Designing an antibody Fv against an LprI N-terminal domain-containing protein

The target is the Lysozyme inhibitor LprI N-terminal domain-containing protein from Burkholderiaceae.

Target sequence: MNEPRNHRVGRCLRLALIAAIAFGSVPAQAASFDCNRARLPDEKAICASRQLSELDVEMSVRFQMMMGLVAMGTRGDMGEEQQAWLSARKKCAANQTCLLAAYRQRIQTLKNEYAQLASRGPF

Starting design, VH then VL, each chain numbered sequentially from its first residue: VH: EVQLVESGGGLVQPGGSLRLSCAASGFTFSSYDMVWVRQAPGKGLEWVAFINYDGSLKYYADTMKGRFTISRDNSKNTLYLQMNSLRAEDTAVYYCTRGTTPVYLFDVWGQGTLVTVSS VL: DIQMTQSPSSLSASVGDRVTITCSASSSVRRVYWYQQKPGKSPKPWIYRTSNLQSGVPSRFSGSGSGTDFTLTISSLQPEDFATYYCQHGDHNTATFGQGTKVEIK

In silico complex, binder last:
């Protein structure tokens, strides 16, 4: 007569599954696109990386804040620059080194543009 | 058809006030930044004021220093320019125009409304 | 603010002439825009982002330049090109026009 058994190995696997499920159920991490609808290799890689997702949030917030402060040709230029940057990010595909470099450079560019705007004083 | 129609111009004394309106039609007004540009008789174009699509951001030319206020009412598809402390040099035709994105140029202009500031 | 100075202020030319209008900025700008205005009419967009022709603008028009110096060129002037042309920059959350260049028939 053989009976089913619950091993401590099964309990360790359940804890690992619970941790994996809890980790996998964390809300979408990116801000510039919906991770539940991510299809492109770069988007999937960003959503799977906490570091890249946090950089995407920072980039997105900095860009949106700038778009609330710029006008005229500067507004048009910044919109065009963002579209060009997104196309360059897409070319990284899932390459982590490429994506990290792209976000860090873009964030620095946005920081520099804000500093230049802020140096002109109150509006 | 995309149209902008200015109104509210007229004769006003120095130190007086005037409110210009610009009625928009044929496009989604609340999606566009709007601008006032003026042209004194026989002179060139001079930018006056800018307002973004939701009204949260406004910029003015230095020469208008606290005398002019741009505003919009997206529920009425209308742009406004409140002009206070008017001077003779404010005499001009006032145009409303819209700014396009991502290519930012003034693509649609109204016919203009004449403001004459004279004693 | 960045000032825009057009040269010449006016010119007389014959049909078929090559016409060049310059626009000089007091400090560097990213790009300029050009408008055509005929008497009694509102301005029309003509050239955007320095060198791109607005839809419906004839190919005899061209724009070029960078930094502080920009040009509008008409390779062979036509009767409908007699108008005033304005350059404009949109940098630093402003818009500043040049004083205009009137192109007249000789």

Nothing here has been measured: every structure is a computed model of the complex, and every verdict on binding is a prediction drawn from how the interface in that model is scored.

Problem. The first round takes the starting design as the current lead and changes CDR-H2 of VH. True or false: compared with that lead, arginine in place of Leu57 changes binding to the target very little.

Solution. False; binding is predicted to deteriorate. Leu57 packs against Leu69 of the target, one nonpolar side chain on another. The model cannot place the arginine with any confidence. A likely reason is that a long, charged side chain is a poor replacement for a greasy one beside a leucine. The current lead stays as it is.

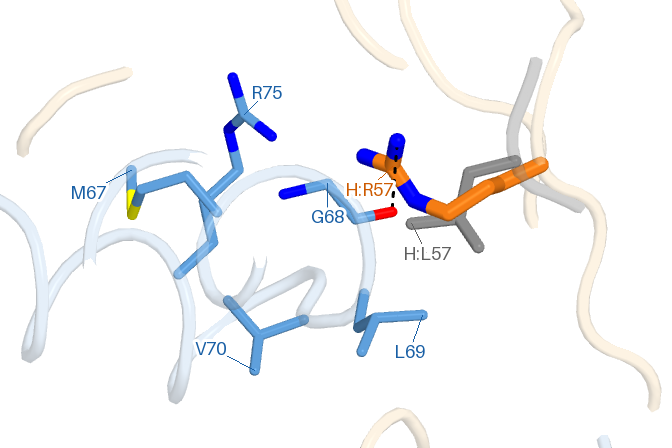
Arginine in place of VH Leu57, with target residues Leu69, Val70 and Arg75 among those drawn; the old side chain is gray, the new one orange and the target blue. Throughout, dashed lines are the polar contacts of just the one model drawn; some don't hold up in repeat predictions, and the text doesn't count them.

Problem. This round moves to CDR-L2 of VL. How would asparagine in place of Arg49 change the binder's engagement with the target?

Solution. It is predicted to leave engagement about unchanged. Arg49 forms a salt bridge with target Glu80, while the shorter, uncharged asparagine hardly reaches that residue. VL Asn93 also loses its side-chain hydrogen bond to the backbone of target Leu69. These losses would suggest a weaker binder, so the contacts do not explain the result by themselves. Perhaps the neighboring VL arginines, 30 and 31, supply enough positive charge for this acidic patch. The substitution is not carried forward.

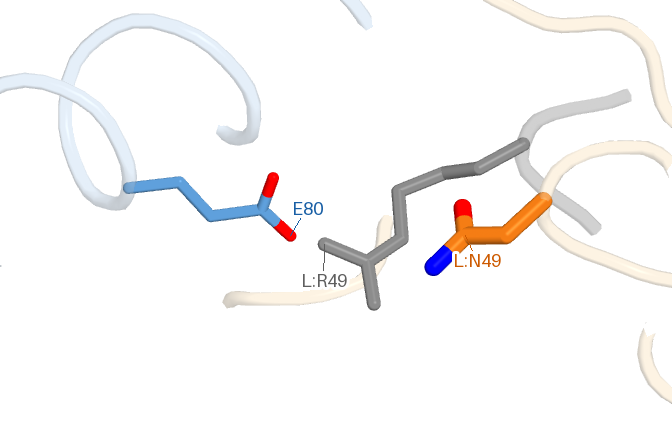
Asparagine in place of VL Arg49, drawn with target residue Glu80.

Problem. Two substitutions now come together: glycine in place of VH Phe50, in CDR-H2, and threonine in place of VL Asn93, in CDR-L3. Does binding survive the pair intact?

Solution. No, it is predicted to weaken. Phe50 packs on Ala71 and Met72 of the target. Asn93 packs on Val70 and Ala71, and its side chain hydrogen-bonds to the backbone of Leu69 and Ala71. Neither replacement settles into a reliable position. Glycine has no side chain to fill the space of a phenylalanine, which may be part of the cost, but the pair does not show how the blame divides. The current lead stands.

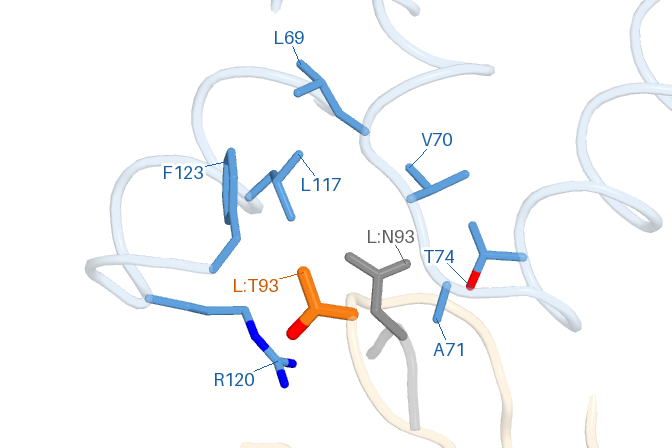
Threonine in place of VL Asn93, with target residues Leu69, Val70, Ala71 and Arg120 among those drawn.

Problem. Another pair: glycine in place of VH Tyr104, in CDR-H3, and phenylalanine in place of VL Asn93. If both were made, would you call the result a stronger or weaker binder?

Solution. Weaker, by prediction. Tyr104 packs on target Met72, and Asn93 makes the polar and packing contacts described in the previous round. Neither new residue is placed confidently. Phenylalanine cannot make the side-chain hydrogen bonds that asparagine does, which may matter here, though this round alone does not separate the two changes. Neither is kept.

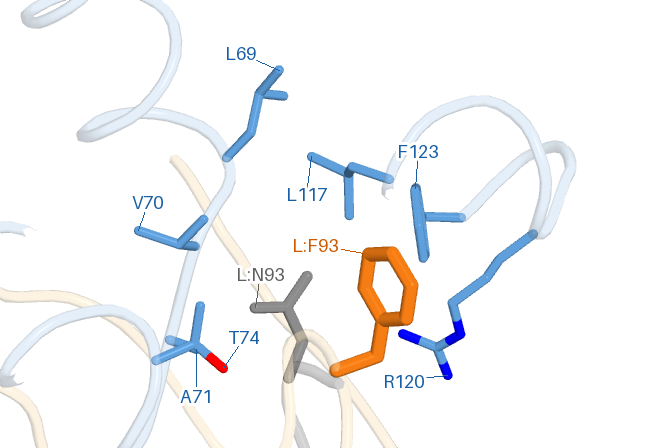
Phenylalanine in place of VL Asn93, laid onto the earlier design's pose, with target residues Leu69, Ala71, Leu117 and Arg120 among those drawn.

Problem. Back to CDR-H2. How does tryptophan in place of VH Tyr59 change affinity for the target?

Solution. It probably leaves it about unchanged, according to the model. Tyr59 packs on target Ala71 and Phe123, and its side chain hydrogen-bonds to the backbone of Leu69. Tryptophan keeps the packing but loses that bond. Elsewhere, VL Gly90 picks up a backbone hydrogen bond to target Thr74. A plausible reading is that a large aromatic side chain is most of what this position needs. With no predicted gain, the current lead keeps its tyrosine.

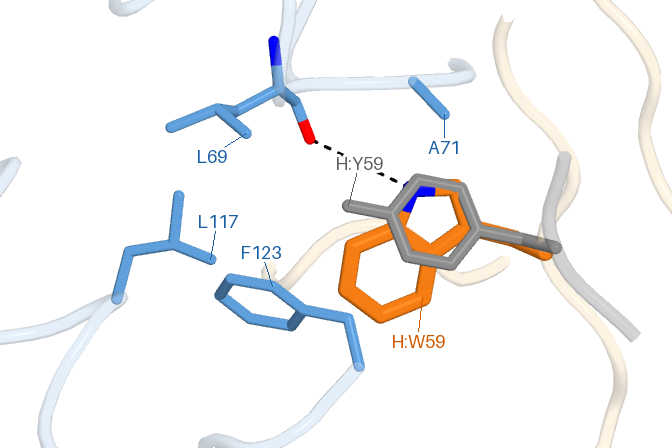
Tryptophan in place of VH Tyr59, drawn with target residues Leu69, Ala71, Leu117 and Phe123.

Problem. This round makes one CDR-H3 substitution by itself. True or false: relative to the current lead, glycine in place of VH Tyr104 would favor binding to the target.

Solution. True, by prediction, and the gain is a plain one. The tyrosine's packing on target Met72 disappears, leaving the glycine with only slight contact to Met72 and Gly73. VL Gly90 gains a backbone hydrogen bond to Thr74, while VL Asn93 stops packing on Ala71. That exchange does not fully account for the improvement; perhaps the bulky ring was simply a poor fit. The result also sheds light on the earlier pair. The same glycine helps alone but not alongside phenylalanine at VL 93, so the phenylalanine looks like the harmful partner. Gly104 is carried forward in the new current lead.

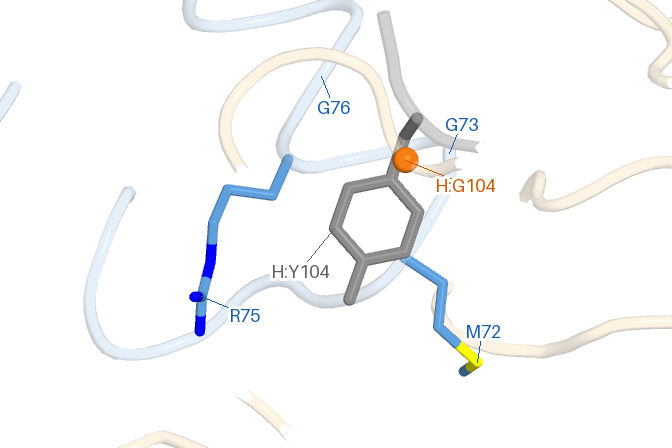
Glycine in place of VH Tyr104, drawn with target residues Met72, Gly73, Arg75 and Gly76.

Problem. True or false: compared with the current lead, alanine in place of VH Phe50 together with tyrosine in place of VL Arg30, in CDR-L1, changes binding to the target very little.

Solution. False; binding is predicted to deteriorate by a wide margin. Phe50 packs on target Ala71 and Met72. Arg30 packs on Asp77 and Glu81 and forms a salt bridge with Glu81. Both replacements are left without a trustworthy position. Tyrosine carries no positive charge to pair with these acids, and alanine is much smaller than phenylalanine, so either change could plausibly hurt. Which one matters more is unresolved. The current lead is unchanged.

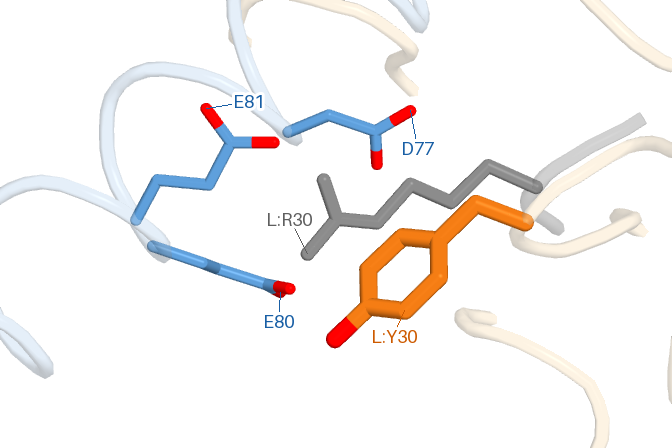
Tyrosine in place of VL Arg30, laid onto the earlier design's pose, drawn with target residues Asp77, Glu80 and Glu81.

Problem. How would serine in place of VH Asp33, in CDR-H1, combined with alanine in place of VH Leu57, change the binder's engagement with the target?

Solution. It is predicted to weaken engagement greatly. Asp33 forms a salt bridge with target Arg75, and Leu57 packs on Leu69 and Val70. The model is unsure where either new side chain goes. Serine has no charge to offer the arginine, and alanine offers far less nonpolar surface than leucine. The two effects cannot be told apart here, although arginine at position 57 also fares worse on its own. Neither substitution is kept.

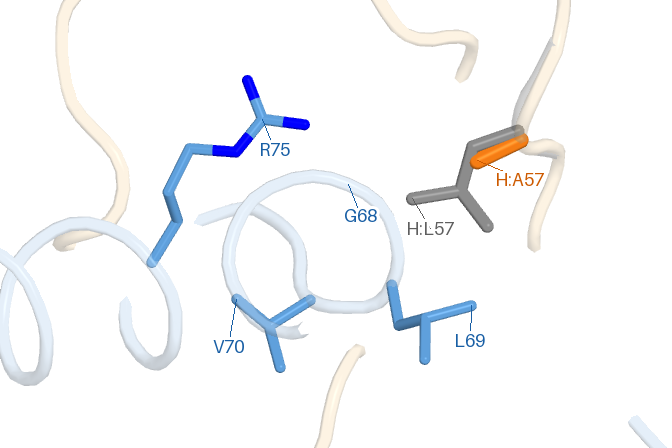
Alanine in place of VH Leu57, laid onto the earlier design's pose, drawn with target residues Gly68, Leu69, Val70 and Arg75.

Problem. Does binding survive valine in place of VH Phe106, in CDR-H3, intact?

Solution. No, it is predicted to weaken. Phe106 packs on target Met72, and valine keeps no lasting contact with the target. Three neighbors now pack on Met72 instead: Val35 and Leu105 of VH, and Ala95 of VL. Meanwhile VL Asn93 loses a backbone hydrogen bond to Thr74. The rearrangement does not seem to make up for the lost phenylalanine, probably because valine is too small to cover the same surface. The current lead retains Phe106.

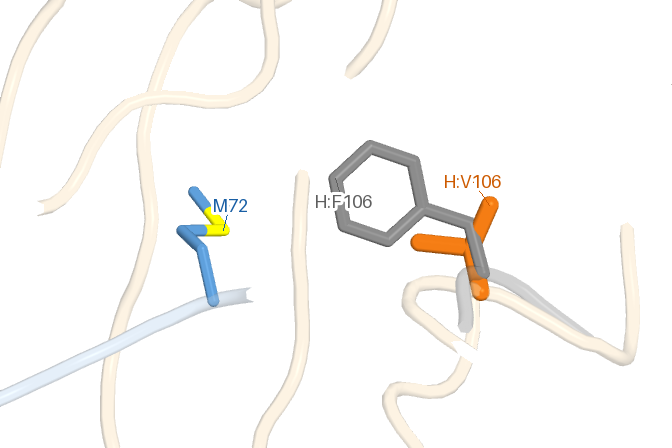
Valine in place of VH Phe106, drawn with target residue Met72.

Problem. If leucine were put in place of VL His92, in CDR-L3, would you call the result a stronger or weaker binder?

Solution. Stronger, and by a large predicted margin. His92 packs on target Arg120 and makes a backbone hydrogen bond to Thr74. Leucine keeps both, adds packing on Gln116 and Leu117, and gains a backbone-to-backbone hydrogen bond with Ala71. Next to it, VL Asp91 is no longer close to the like-charged Asp77 and instead forms a salt bridge with Arg120, along with a backbone hydrogen bond to it. VL Asn93 gives up some contacts with Val70 and Ala71. A nonpolar side chain probably suits the surface around Leu117 better than histidine does. Leu92 joins Gly104 in the new current lead.

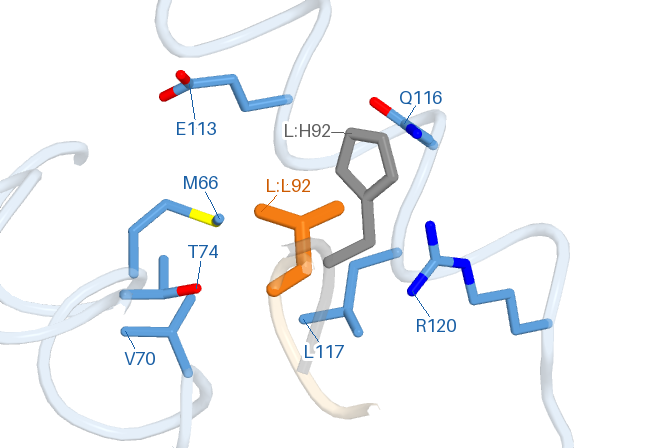
Leucine in place of VL His92, with the old binder laid onto the new pose and target residues Thr74, Gln116, Leu117 and Arg120 among those drawn.

Problem. How does isoleucine in place of VH Tyr59, made together with isoleucine in place of VL Ala95, in CDR-L3, change affinity for the target?

Solution. It probably lowers it a great deal, the model suggests. Tyr59 packs on target Leu69, Ala71 and Phe123 and hydrogen-bonds through its side chain to the backbone of Leu69; the isoleucine retains only Phe123. Ala95 packs on Met72, and its replacement holds no lasting contact. The whole binder shifts in the model, and VL Asp91 loses its salt bridge with Arg120. Isoleucine is neither aromatic nor able to hydrogen-bond through its side chain, which may count against it at position 59, but the pair leaves each share uncertain. The current lead remains.

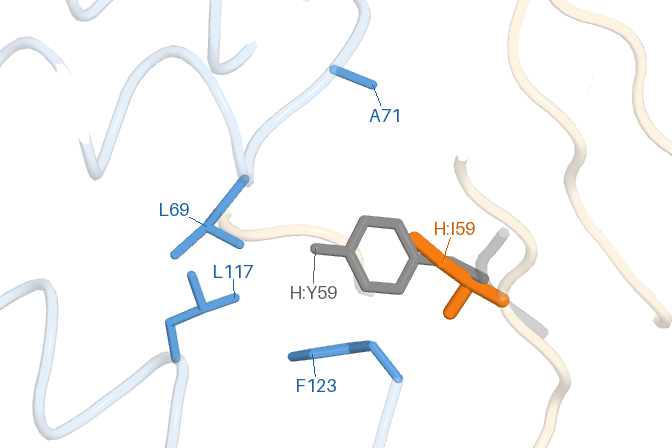
Isoleucine in place of VH Tyr59, drawn with target residues Leu69, Ala71, Leu117 and Phe123.

Problem. True or false: relative to the current lead, lysine in place of VL Arg31, in CDR-L1, would favor binding to the target.

Solution. False; binding is predicted to be about unaffected. Arg31 forms salt bridges with target Asp77 and Glu80, and lysine keeps the one with Asp77. VL Arg30 gains a salt bridge with Glu113, while VL Leu92 stops packing on Arg120. Keeping the positive charge is probably what keeps the outcome level. The lead still carries arginine here.

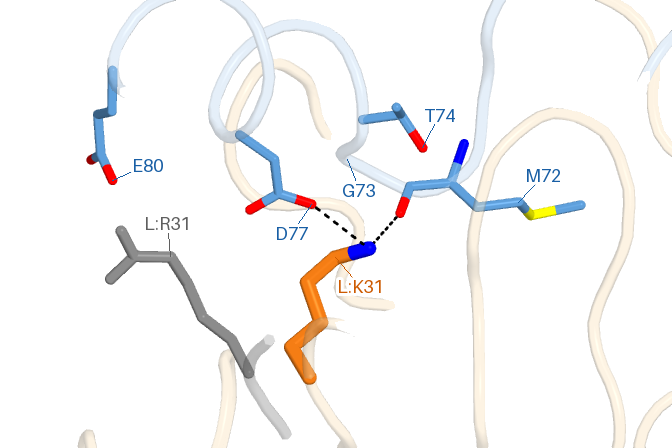
Lysine in place of VL Arg31, with target residues Asp77 and Glu80 among those drawn.

Problem. True or false: compared with the current lead, valine in place of VL Ala95 changes binding to the target very little.

Solution. False; a large deterioration is predicted. Ala95 packs on target Met72, and valine does not hold that contact. Other losses follow in VH: Trp47 no longer packs on Met72, Tyr59 no longer packs on Ala71, and Lys65 loses its side-chain hydrogen bond to the backbone of Arg120. The extra bulk is probably hard to fit here. Since this substitution is made alone, it also raises suspicion about the isoleucine tried earlier at the same position. Ala95 stays.

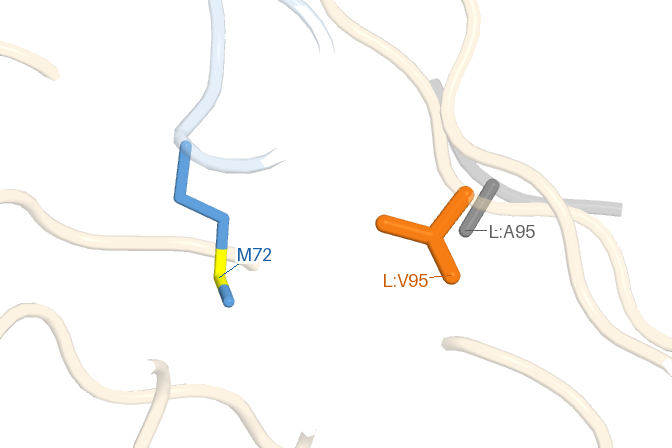
Valine in place of VL Ala95, drawn with target residue Met72.

Problem. How would arginine in place of VH Thr101, in CDR-H3, together with tyrosine in place of VL Leu92, change the binder's engagement with the target?

Solution. It is predicted to weaken engagement sharply. Thr101 packs on target Arg75, and the new arginine puts a second positive charge beside it, a likely source of repulsion. Tyrosine at 92 keeps the packing on Gln116 and Arg120 and the backbone hydrogen bond to Thr74, but loses Leu117 and the backbone pairing with Ala71. The pose shifts as well, and the separate costs remain unknown. Neither change enters the lead.

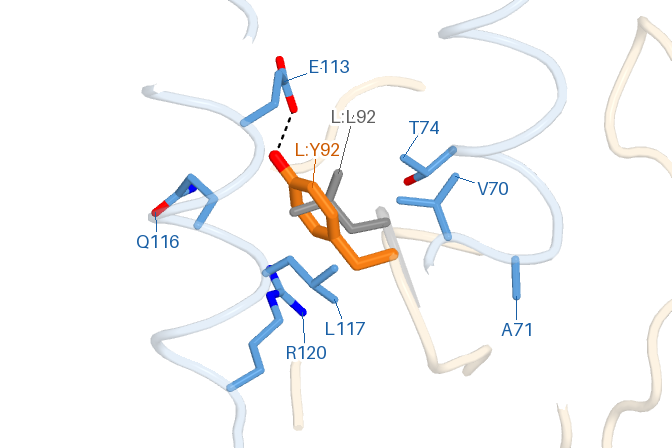
Tyrosine in place of VL Leu92, with target residues Ala71, Thr74, Gln116, Leu117 and Arg120 among those drawn.

Problem. Does binding survive aspartate in place of VH Thr101, combined with glutamine in place of VL Gly90, in CDR-L3, intact?

Solution. Yes, and it is predicted to improve plainly. Where Thr101 only packs on target Arg75, aspartate forms a salt bridge with it, as opposite charges would be expected to do. Gly90 has little contact with Thr74, whereas glutamine packs on Met72 and hydrogen-bonds through its side chain to the backbone of Gly73. VL Arg30 also gains a salt bridge with Glu113. The two substitutions arrive together, so neither can claim the gain alone. Both are carried forward.

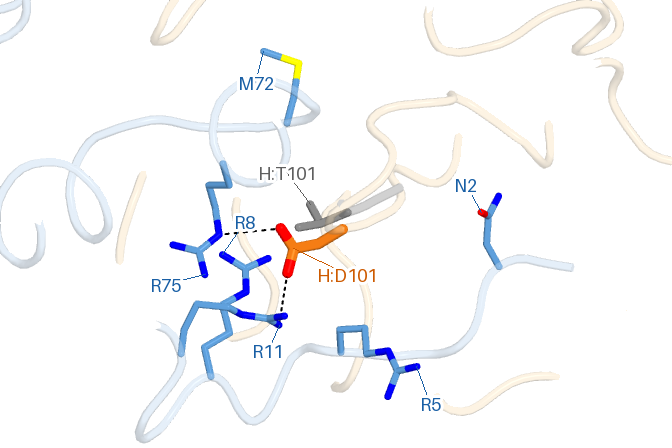
Aspartate in place of VH Thr101, with target residues Asn2, Met72 and Arg75 among those drawn.

This last lead is the best design overall, and it is predicted to bind far better than the starting one. It differs at four positions: Asp101 and Gly104 in VH, Gln90 and Leu92 in VL.

Best design, VH then VL: VH: EVQLVESGGGLVQPGGSLRLSCAASGFTFSSYDMVWVRQAPGKGLEWVAFINYDGSLKYYADTMKGRFTISRDNSKNTLYLQMNSLRAEDTAVYYCTRGTDPVGLFDVWGQGTLVTVSS VL: DIQMTQSPSSLSASVGDRVTITCSASSSVRRVYWYQQKPGKSPKPWIYRTSNLQSGVPSRFSGSGSGTDFTLTISSLQPEDFATYYCQHQDLNTATFGQGTKVEIK

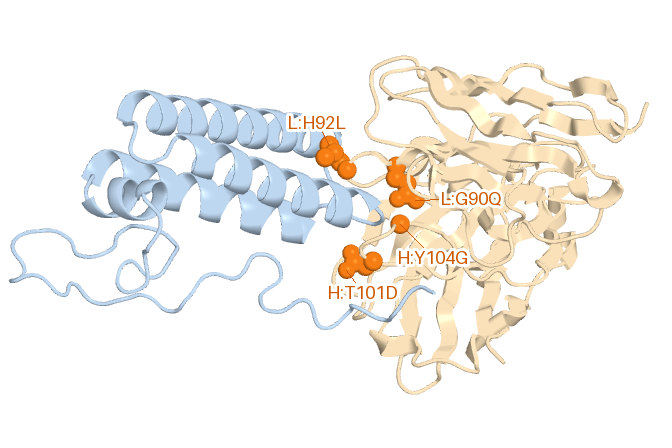
The whole final complex, with the target in pale blue, the binder in pale orange and the side chains that differ from the start as orange spheres.

What does this target want from a binder? Around its Met72 and Ala71, the predictions favor a snug nonpolar surface: phenylalanine at VH 106, probably also at VH 50, and nothing larger than alanine at VL 95. VH 59 appears to want a large aromatic residue, since tyrosine and tryptophan score alike, while isoleucine has been seen only in a poor pair. VH 57 seems to prefer leucine, certainly over arginine. At VH 104, glycine is favored over tyrosine.

Charge should be matched to its opposite. The target's Asp77, Glu80, Glu81 and Glu113 favor positive side chains from VL 30 and 31, where lysine serves about as well as arginine at 31; the charge at VL 49 appears dispensable. Arg75 favors an acid at VH 101, and arginine there is best avoided, though both were tested only in pairs.

In CDR-L3, leucine at VL 92 is the clearest predicted gain, reaching Leu117 and Arg120. Asparagine at VL 93 is worth keeping, with phenylalanine disfavored and threonine doubtful, and glutamine at VL 90 is promising but untested alone.